A phenylalanine sits in a greasy loop on the hydrogenase maturation factor HypA from a candidate division Zixibacteria bacterium, and a nanobody is modelled against that loop and its surroundings.

Target: MCGEIMHELALAESIFHIVEKEMTKYPGSKALKVAIKLGALHEIVPDALQFGFDTMTANTSLAGVQLDIERIPIKGRCRNCGHEIVIEDFVFICPDCFSSDIEMTQGDALEITHLEIE

Starting nanobody: QVQLVESGGGLVQAGGSLRLSCAASGRTSSIVMYGWFRQAPGKERDIVAAISAKGGGSYYADSVKGRFTISRDNAKNTVYLQMNSLKPEDTAVYYCNAISVDAITAEKFDSWGQGTQVTVSS

Structure prediction before any mutation:
């Protein structure tokens, strides 16, 4: 559905503007790579984000910049048995004791980790 | 911000079948998992089955594998539990559960229905 792509396009636009603003601090330099961490809880399809970002940068001062996406998996801790679990497909059930009482410990990251310039 | 309403419970003889429905309303696009739980008198609420609303993953408690099937219809915002080969130990109040995640903030929320009684007579 076209609506699902809107998340990726909005995020790509946000990244674009952040990098564009940061590059004003380095006149005459060219951005080579922007690296991000993307938590799987955000429901962003990495390939769609990549495509949107590449499209937005193509005819700008950021043309050719590489977007490097590190997917951060969803993890939680079962409050019943204490085990850390990885949630791969949005089924929030402990595989060891079958409790639904899971404290989320990872998967919500959304951050630019660094920008490489020349 | 999600409301859940169960239906389809009732009295059935052992060996019989029932189909439970759970209609979701409100912020249904944020739902990532549906679940069915049950609580027998004097017992804790236990997982019966769960299904991903976004992917293909599902889970069944061992006691119901091969007898119960969870399914969903996203166009209707409805999840179903088909219960076949019912046994007296399946007698419980069945609760619908939804887990929602905000697509932008990644905040996770649980919603619960009020429950529907299933009674299986021998």
């Amino acid at each position: 559905m076209c609506g699902e792509i809107m998340h990726e396009l909005a995020l790509a636009e946000s990244i674009f503007h952040i990098v564009e603003k940061e590059m004003t601090k380095y006149p005459g330099s060219k951005a080579l790579k922007v690296a991000i961490k993307l938590g799987a809880l955000h429901e962003i399809v990495p390939d769609a984000l990549q495509f949107g970002f590449d499209t937005m940068t193509a005819n700008t001062s950021l043309a050719g910049v590489q977007l490097d996406i590190e997917r951060i998996p969803i993890k939680g801790r079962c409050r019943n048995c204490g085990h850390e679990i990885v949630i791969e497909d949005f089924v929030f059930i402990c595989p060891d004791c079958f409790s639904s009482d899971i404290e989320m410990t990872q998967g919500d990251a959304l951050e630019i980790t660094h920008l490489e310039i020349e | 911000q999600v409301q859940l309403v169960e239906s389809g419970g009732g009295l059935v003889q052992a060996g019989g079948s029932l189909r439970l429905s759970c209609a979701a309303s409100g912020r249904t696009s944020s739902i990532v998992m549906y679940g069915w739980f049950r609580q027998a008198p004097g017992k804790e609420r236990d997982i019966v089955a769960a299904i991903s609303a976004k992917g293909g993953g599902s889970y069944y408690a061992d006691s119901v594998k091969g007898r119960f099937t969870i399914s969903r219809d996203n166009a209707k915002n409805t999840v179903y539990l088909q219960m076949n080969s019912l046994k007296p130990e399946d007698t419980a109040v069945y609760y619908c559960n939804a887990i929602s995640v905000d697509a932008i903030t990644a905040e996770k929320f649980d919603s619960w229905g009020q429950g529907t009684q299933v009674t299986v007579s021998s």

The structures are computed, and every effect reported here comes from how a prediction rates the interface, with nothing measured. Residues are numbered sequentially along each chain, without an antibody numbering scheme. The phenylalanine is the target's F92. Each variant is built on the template, meaning the best design so far, and mutations are always in the binder.

Q: The binder's M33, in CDR1, rests on the target's V91 and F92. Where does M33→N stand relative to the template?

A: Far behind in predicted binding. No reliable pose emerges, so there are no new contacts to read. A short, polar amide is probably a poor substitute for methionine against this hydrophobic patch.

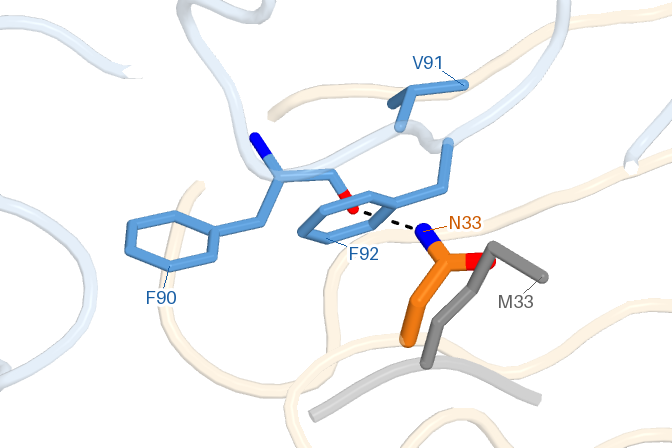
M33→N near the target's F90, V91 and F92, with the old side chain gray, the new one orange and target residues blue. In every panel, a dashed line is a polar contact in that particular model; the text follows the consensus of the predictions, so the two can differ.

Q: G57 in CDR2 only grazes the target's D89 and V91, while A103 in CDR3 touches its H7. Suppose G57→N and A103→Y were present. Would this be a poorer binder?

A: No, it is predicted to be a better one, and it becomes the template. N57 hydrogen-bonds to the target's D89, and the binder's S52 and G56 gain bonds to it too. Y103 keeps the target's H7 and adds a backbone hydrogen bond to its H42. Either mutation could be responsible.

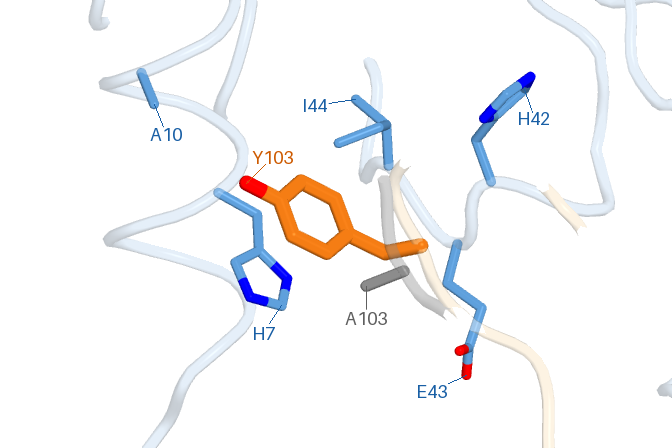
A103→Y near the target's H7, A10, H42 and I44.

Q: M33 lies on the target's V91 and F92, and G55 in CDR2 makes a backbone hydrogen bond to its D89. Should I worry about M33→Q with G55→A?

A: Yes, binding is predicted to worsen greatly. Q33 trades hydrophobic packing for a hydrogen bond to the target's F92 backbone. A55 has no lasting contact, and the binder's S52 and G56 lose their bonds to the target's D89. Both a polar residue at 33 and a less flexible turn may hurt.

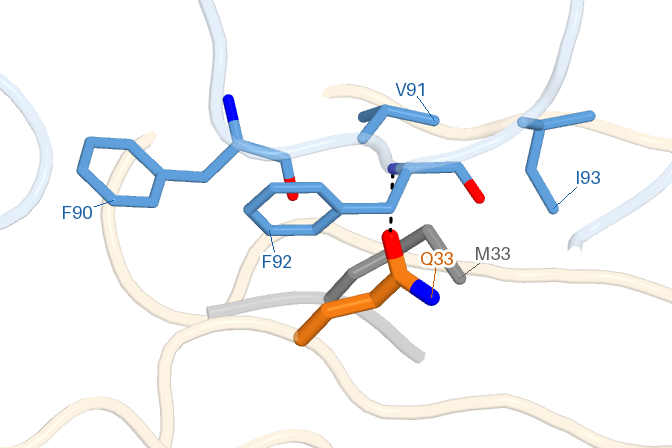
M33→Q beside the target's F90, V91, F92 and I93.

Q: N57 hydrogen-bonds to the target's D89, and I104 in CDR3 makes a backbone bond to its H42. True or false: with N57→S and I104→L, the binder no longer binds as well as the template.

A: False; it is predicted to bind better, and both mutations are carried forward. The new residues keep the same contacts, and the binder's K54 now touches the target's F90. Such similar contacts do little to explain the gain.

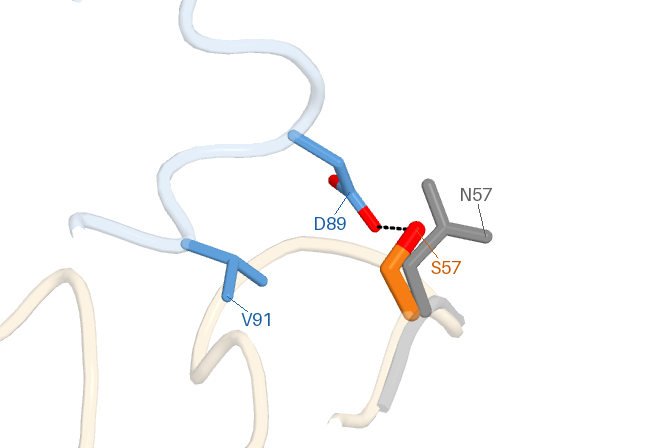
N57→S beside the target's D89 and V91.

Q: V32 in CDR1 leans on the target's F90. How does V32→Y compare with the template?

A: It is predicted to fall far behind. Y32 reaches the target's L41, E43, F90 and F92, hydrogen-bonding to E43 and the L41 backbone. However, the binder's S52 loses a bond to the target's D89, and Y103 loses its bond to H42. The large ring may earn its contacts by displacing the other loops.

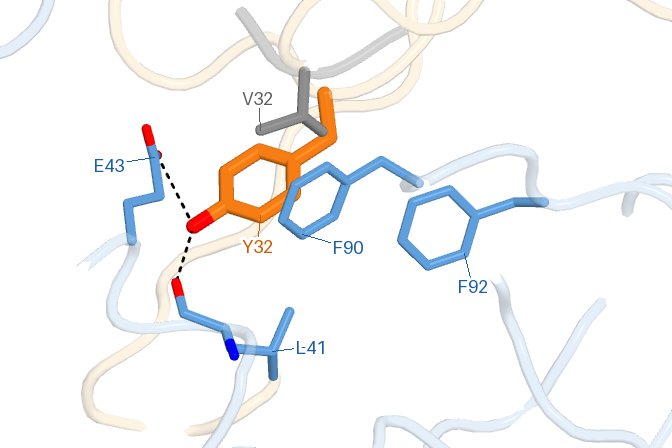
V32→Y among the target's L41, E43, F90 and F92.

Q: In CDR3, A106 nestles against the target's L41, H42 and D108, and K108 lies along its F92 and M104. Would A106→H with K108→I make a poorer binder?

A: Yes, a much poorer one in the prediction. H106 retains only the target's D108, while I108 keeps the lysine's partners. The binder's S52 also loses part of its hold on the target's D89. Histidine may be too bulky here, though the two mutations cannot be separated.

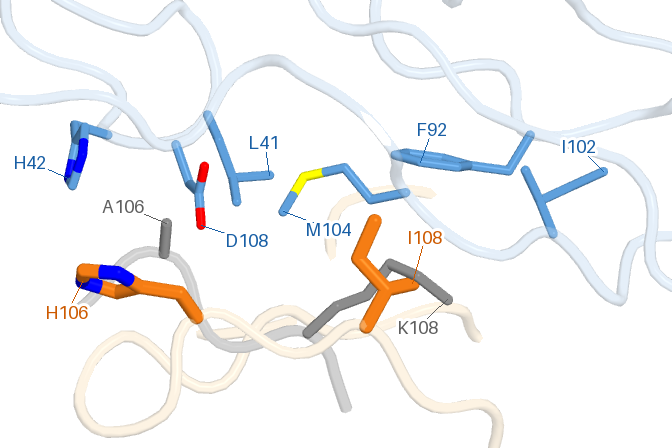
A106→H and K108→I near the target's L41, H42, F92, M104 and D108.

Q: K54 in CDR2 forms a salt bridge with the target's E43 and touches its F90. Is K54→R cause for concern?

A: No, it seems to leave predicted binding alone, and the template stays. Arginine, also long and positive, keeps the salt bridge, and losing the target's F90 has no evident cost.

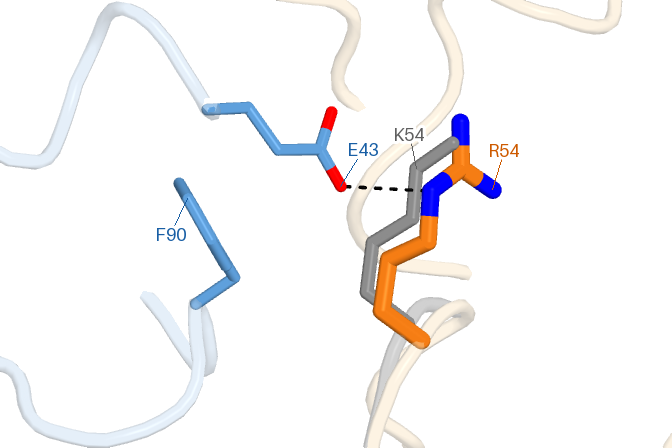
K54→R beside the target's E43 and F90.

Q: L104 makes a backbone hydrogen bond to the target's H42. True or false: L104→N binds less well than the template.

A: True, according to the prediction. N104 makes no persistent contact. Although the lost bond belongs to the backbone, a hydrophobic side chain may help hold the loop where that bond can form.

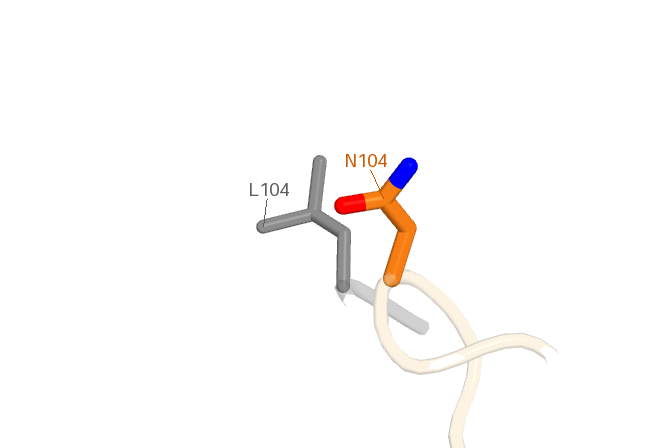
L104→N, with the old binder laid onto the new pose and no target residue close enough to draw.

Q: V32 touches the target's F90, and L104 bonds to its H42. Where does V32→I with L104→R stand?

A: Far behind the template in predicted binding. I32 adds contacts with the target's E43 and F92, but R104 merely brushes its H42 and L110, without the backbone bond. That echoes asparagine at 104, although crowding at 32 could also contribute.

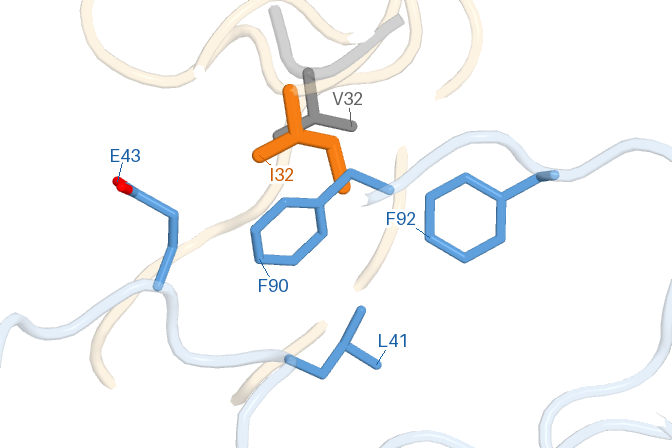
V32→I among the target's L41, E43, F90 and F92.

Q: A50 in CDR2 scarcely reaches the target's V91 and I93, and A106 sits against its L41, H42 and D108. Suppose A50→Y and A106→S were present. Would binding suffer?

A: Yes, it is predicted to suffer badly, and no trustworthy pose is found. Tyrosine may not fit at 50, or serine may be too polar at 106.

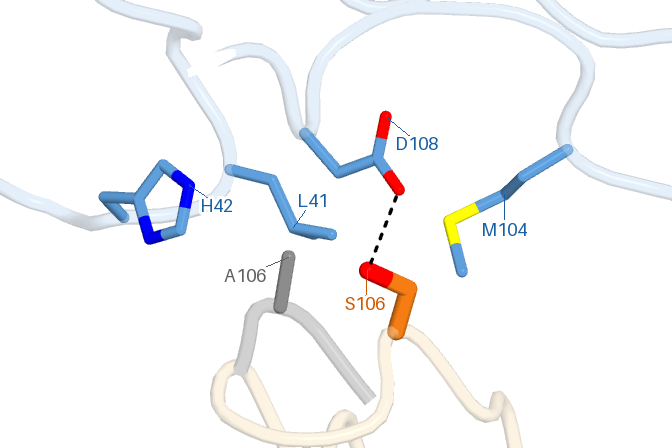
A106→S near the target's L41, H42, M104 and D108.

Q: I99 in CDR3 presses on the target's F92. Should I be wary of I99→M?

A: Yes, binding is predicted to weaken. M99 still meets the target's F92, but the binder's S52 loses a bond to D89 and its K54 leaves F90. Branched isoleucine may seat the binder more precisely than flexible methionine.

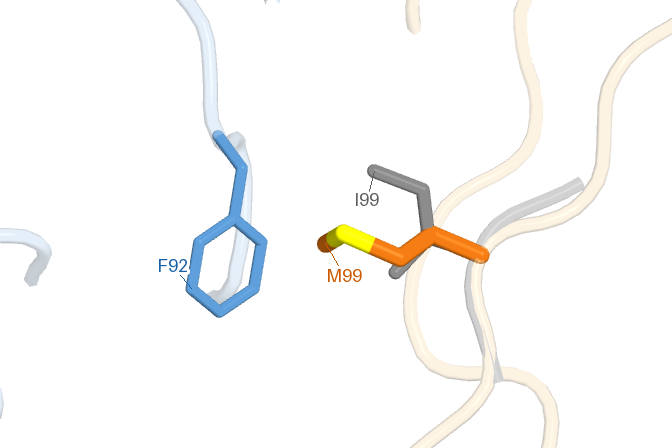
I99→M against the target's F92.

Q: K54 pairs with the target's E43 and touches its F90. True or false: K54→N no longer matches the template.

A: False; it is predicted to bind about as well, and the template is unchanged. N54 replaces the salt bridge with a hydrogen bond to the target's E43, so a positive charge appears optional.

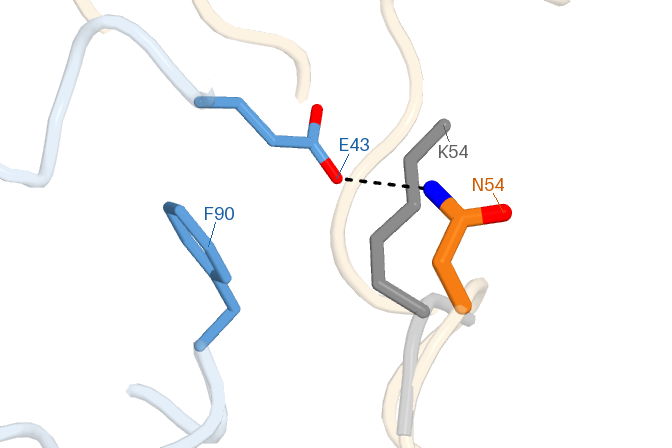
K54→N beside the target's E43 and F90.

Q: G56 in CDR2 makes a backbone bond to the target's D89, while Y103 touches its H7 and bonds to its H42. Where would you place G56→D with Y103→M?

A: Far behind the template in the prediction, with no dependable pose. An aspartate next to the target's D89 could be repelled, but losing the ring at 103 may matter too.

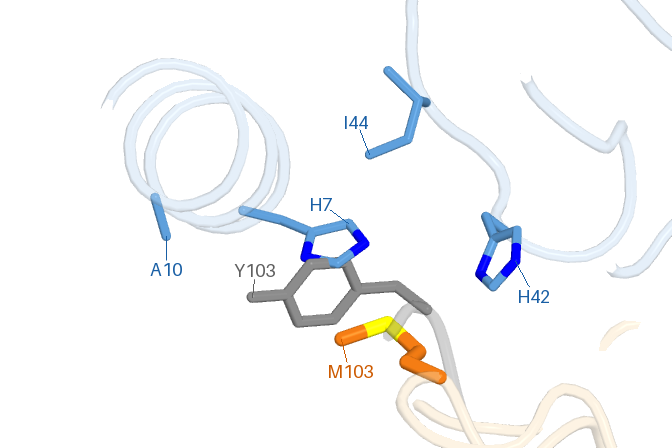
Y103→M near the target's H7, A10, H42 and I44.

Q: S57 hydrogen-bonds to the target's D89, and Y103 meets its H7 and H42. Would S57→V with Y103→F give a poorer binder?

A: Yes, predicted binding drops. F103 keeps the tyrosine's contacts and adds the target's I44. V57 touches the target's D89 and V91 without hydrogen bonding, and the binder's S52 lets go of D89. The broken polar network is the likelier cause, though neither mutation is tested alone.

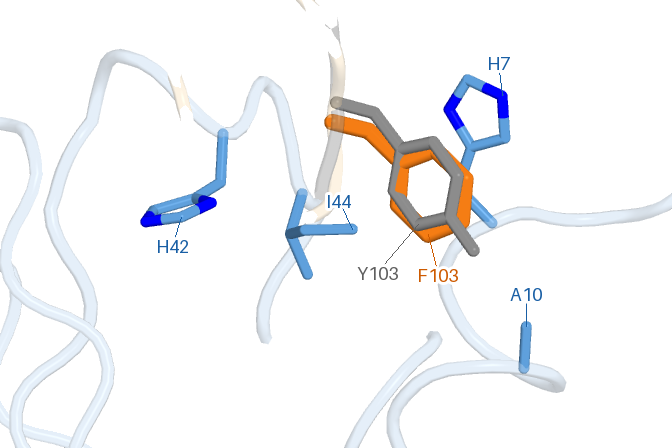
Y103→F near the target's H7, A10, H42 and I44.

Q: G56 bonds through its backbone to the target's D89, and V101 in CDR3 touches its L41. Should I worry about G56→P with V101→L?

A: No, predicted binding is about the same, and the template stays. Proline has no backbone NH to donate and only skims the target's D89. L101 adds the target's F90, while the binder's K108 loses M104. Gains and losses may cancel.

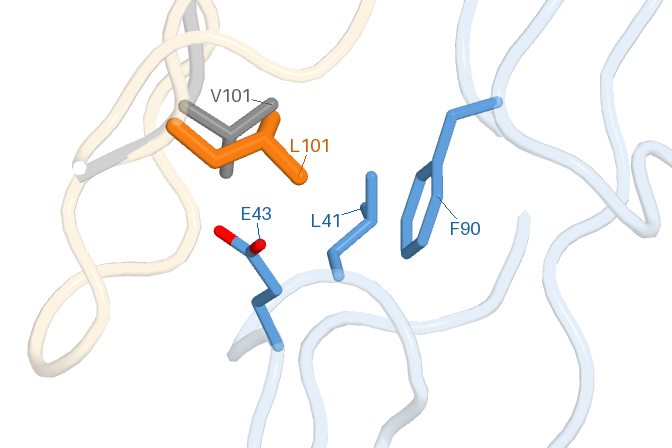
V101→L near the target's L41, E43 and F90.

Q: Y59 in CDR2 lies on the target's I93 and F98. True or false: Y59→V binds less well than the template.

A: False; it is predicted to bind better and becomes the template. V59 keeps both partners and adds the target's V91, while the binder's A61 now reaches F98. The smaller side chain probably lets the surfaces settle closer.

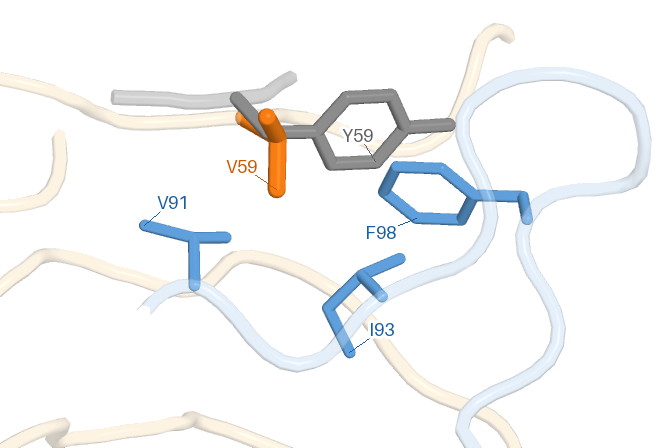
Y59→V against the target's V91, I93 and F98.

This last variant is the best overall. It carries G57→S, Y59→V, A103→Y and I104→L, has a confidently modelled interface, and is predicted to bind far better than the start.

Final nanobody: QVQLVESGGGLVQAGGSLRLSCAASGRTSSIVMYGWFRQAPGKERDIVAAISAKGGSSVYADSVKGRFTISRDNAKNTVYLQMNSLKPEDTAVYYCNAISVDYLTAEKFDSWGQGTQVTVSS

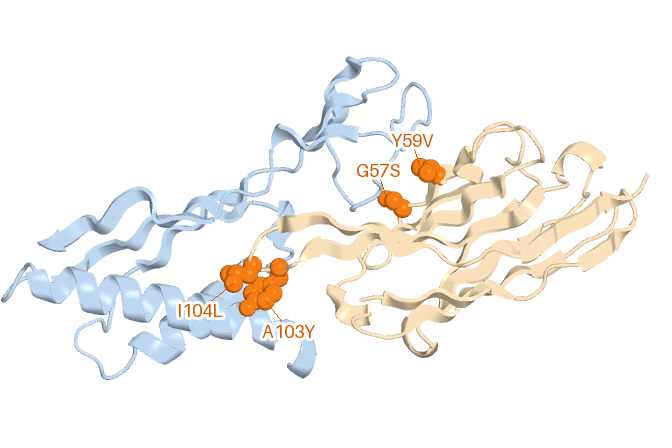
The final complex, with the target pale blue, the binder pale orange and side chains that differ from the start as orange spheres.

Against the target's hydrophobic stretch from F90 to I93, and its F98, the predictions favor nonpolar side chains of modest size: the binder's V32, M33, V59 and I99. Around the target's D89 they favor small hydrogen-bond donors, S52 and S57, in a glycine-rich turn. At its H7 and H42 they favor a CDR3 with Y103, a hydrophobic L104 and a small A106, though 103 and 106 change only alongside other mutations. Binder position 54, facing the target's E43, accepts lysine, arginine or asparagine.

The predictions argue against polar residues at binder positions 33 and 104, a large ring at 32 and, less certainly, an acid near the target's D89. Extra contacts are a poor bargain when they cost the hydrogen bonds to the target's D89 and H42.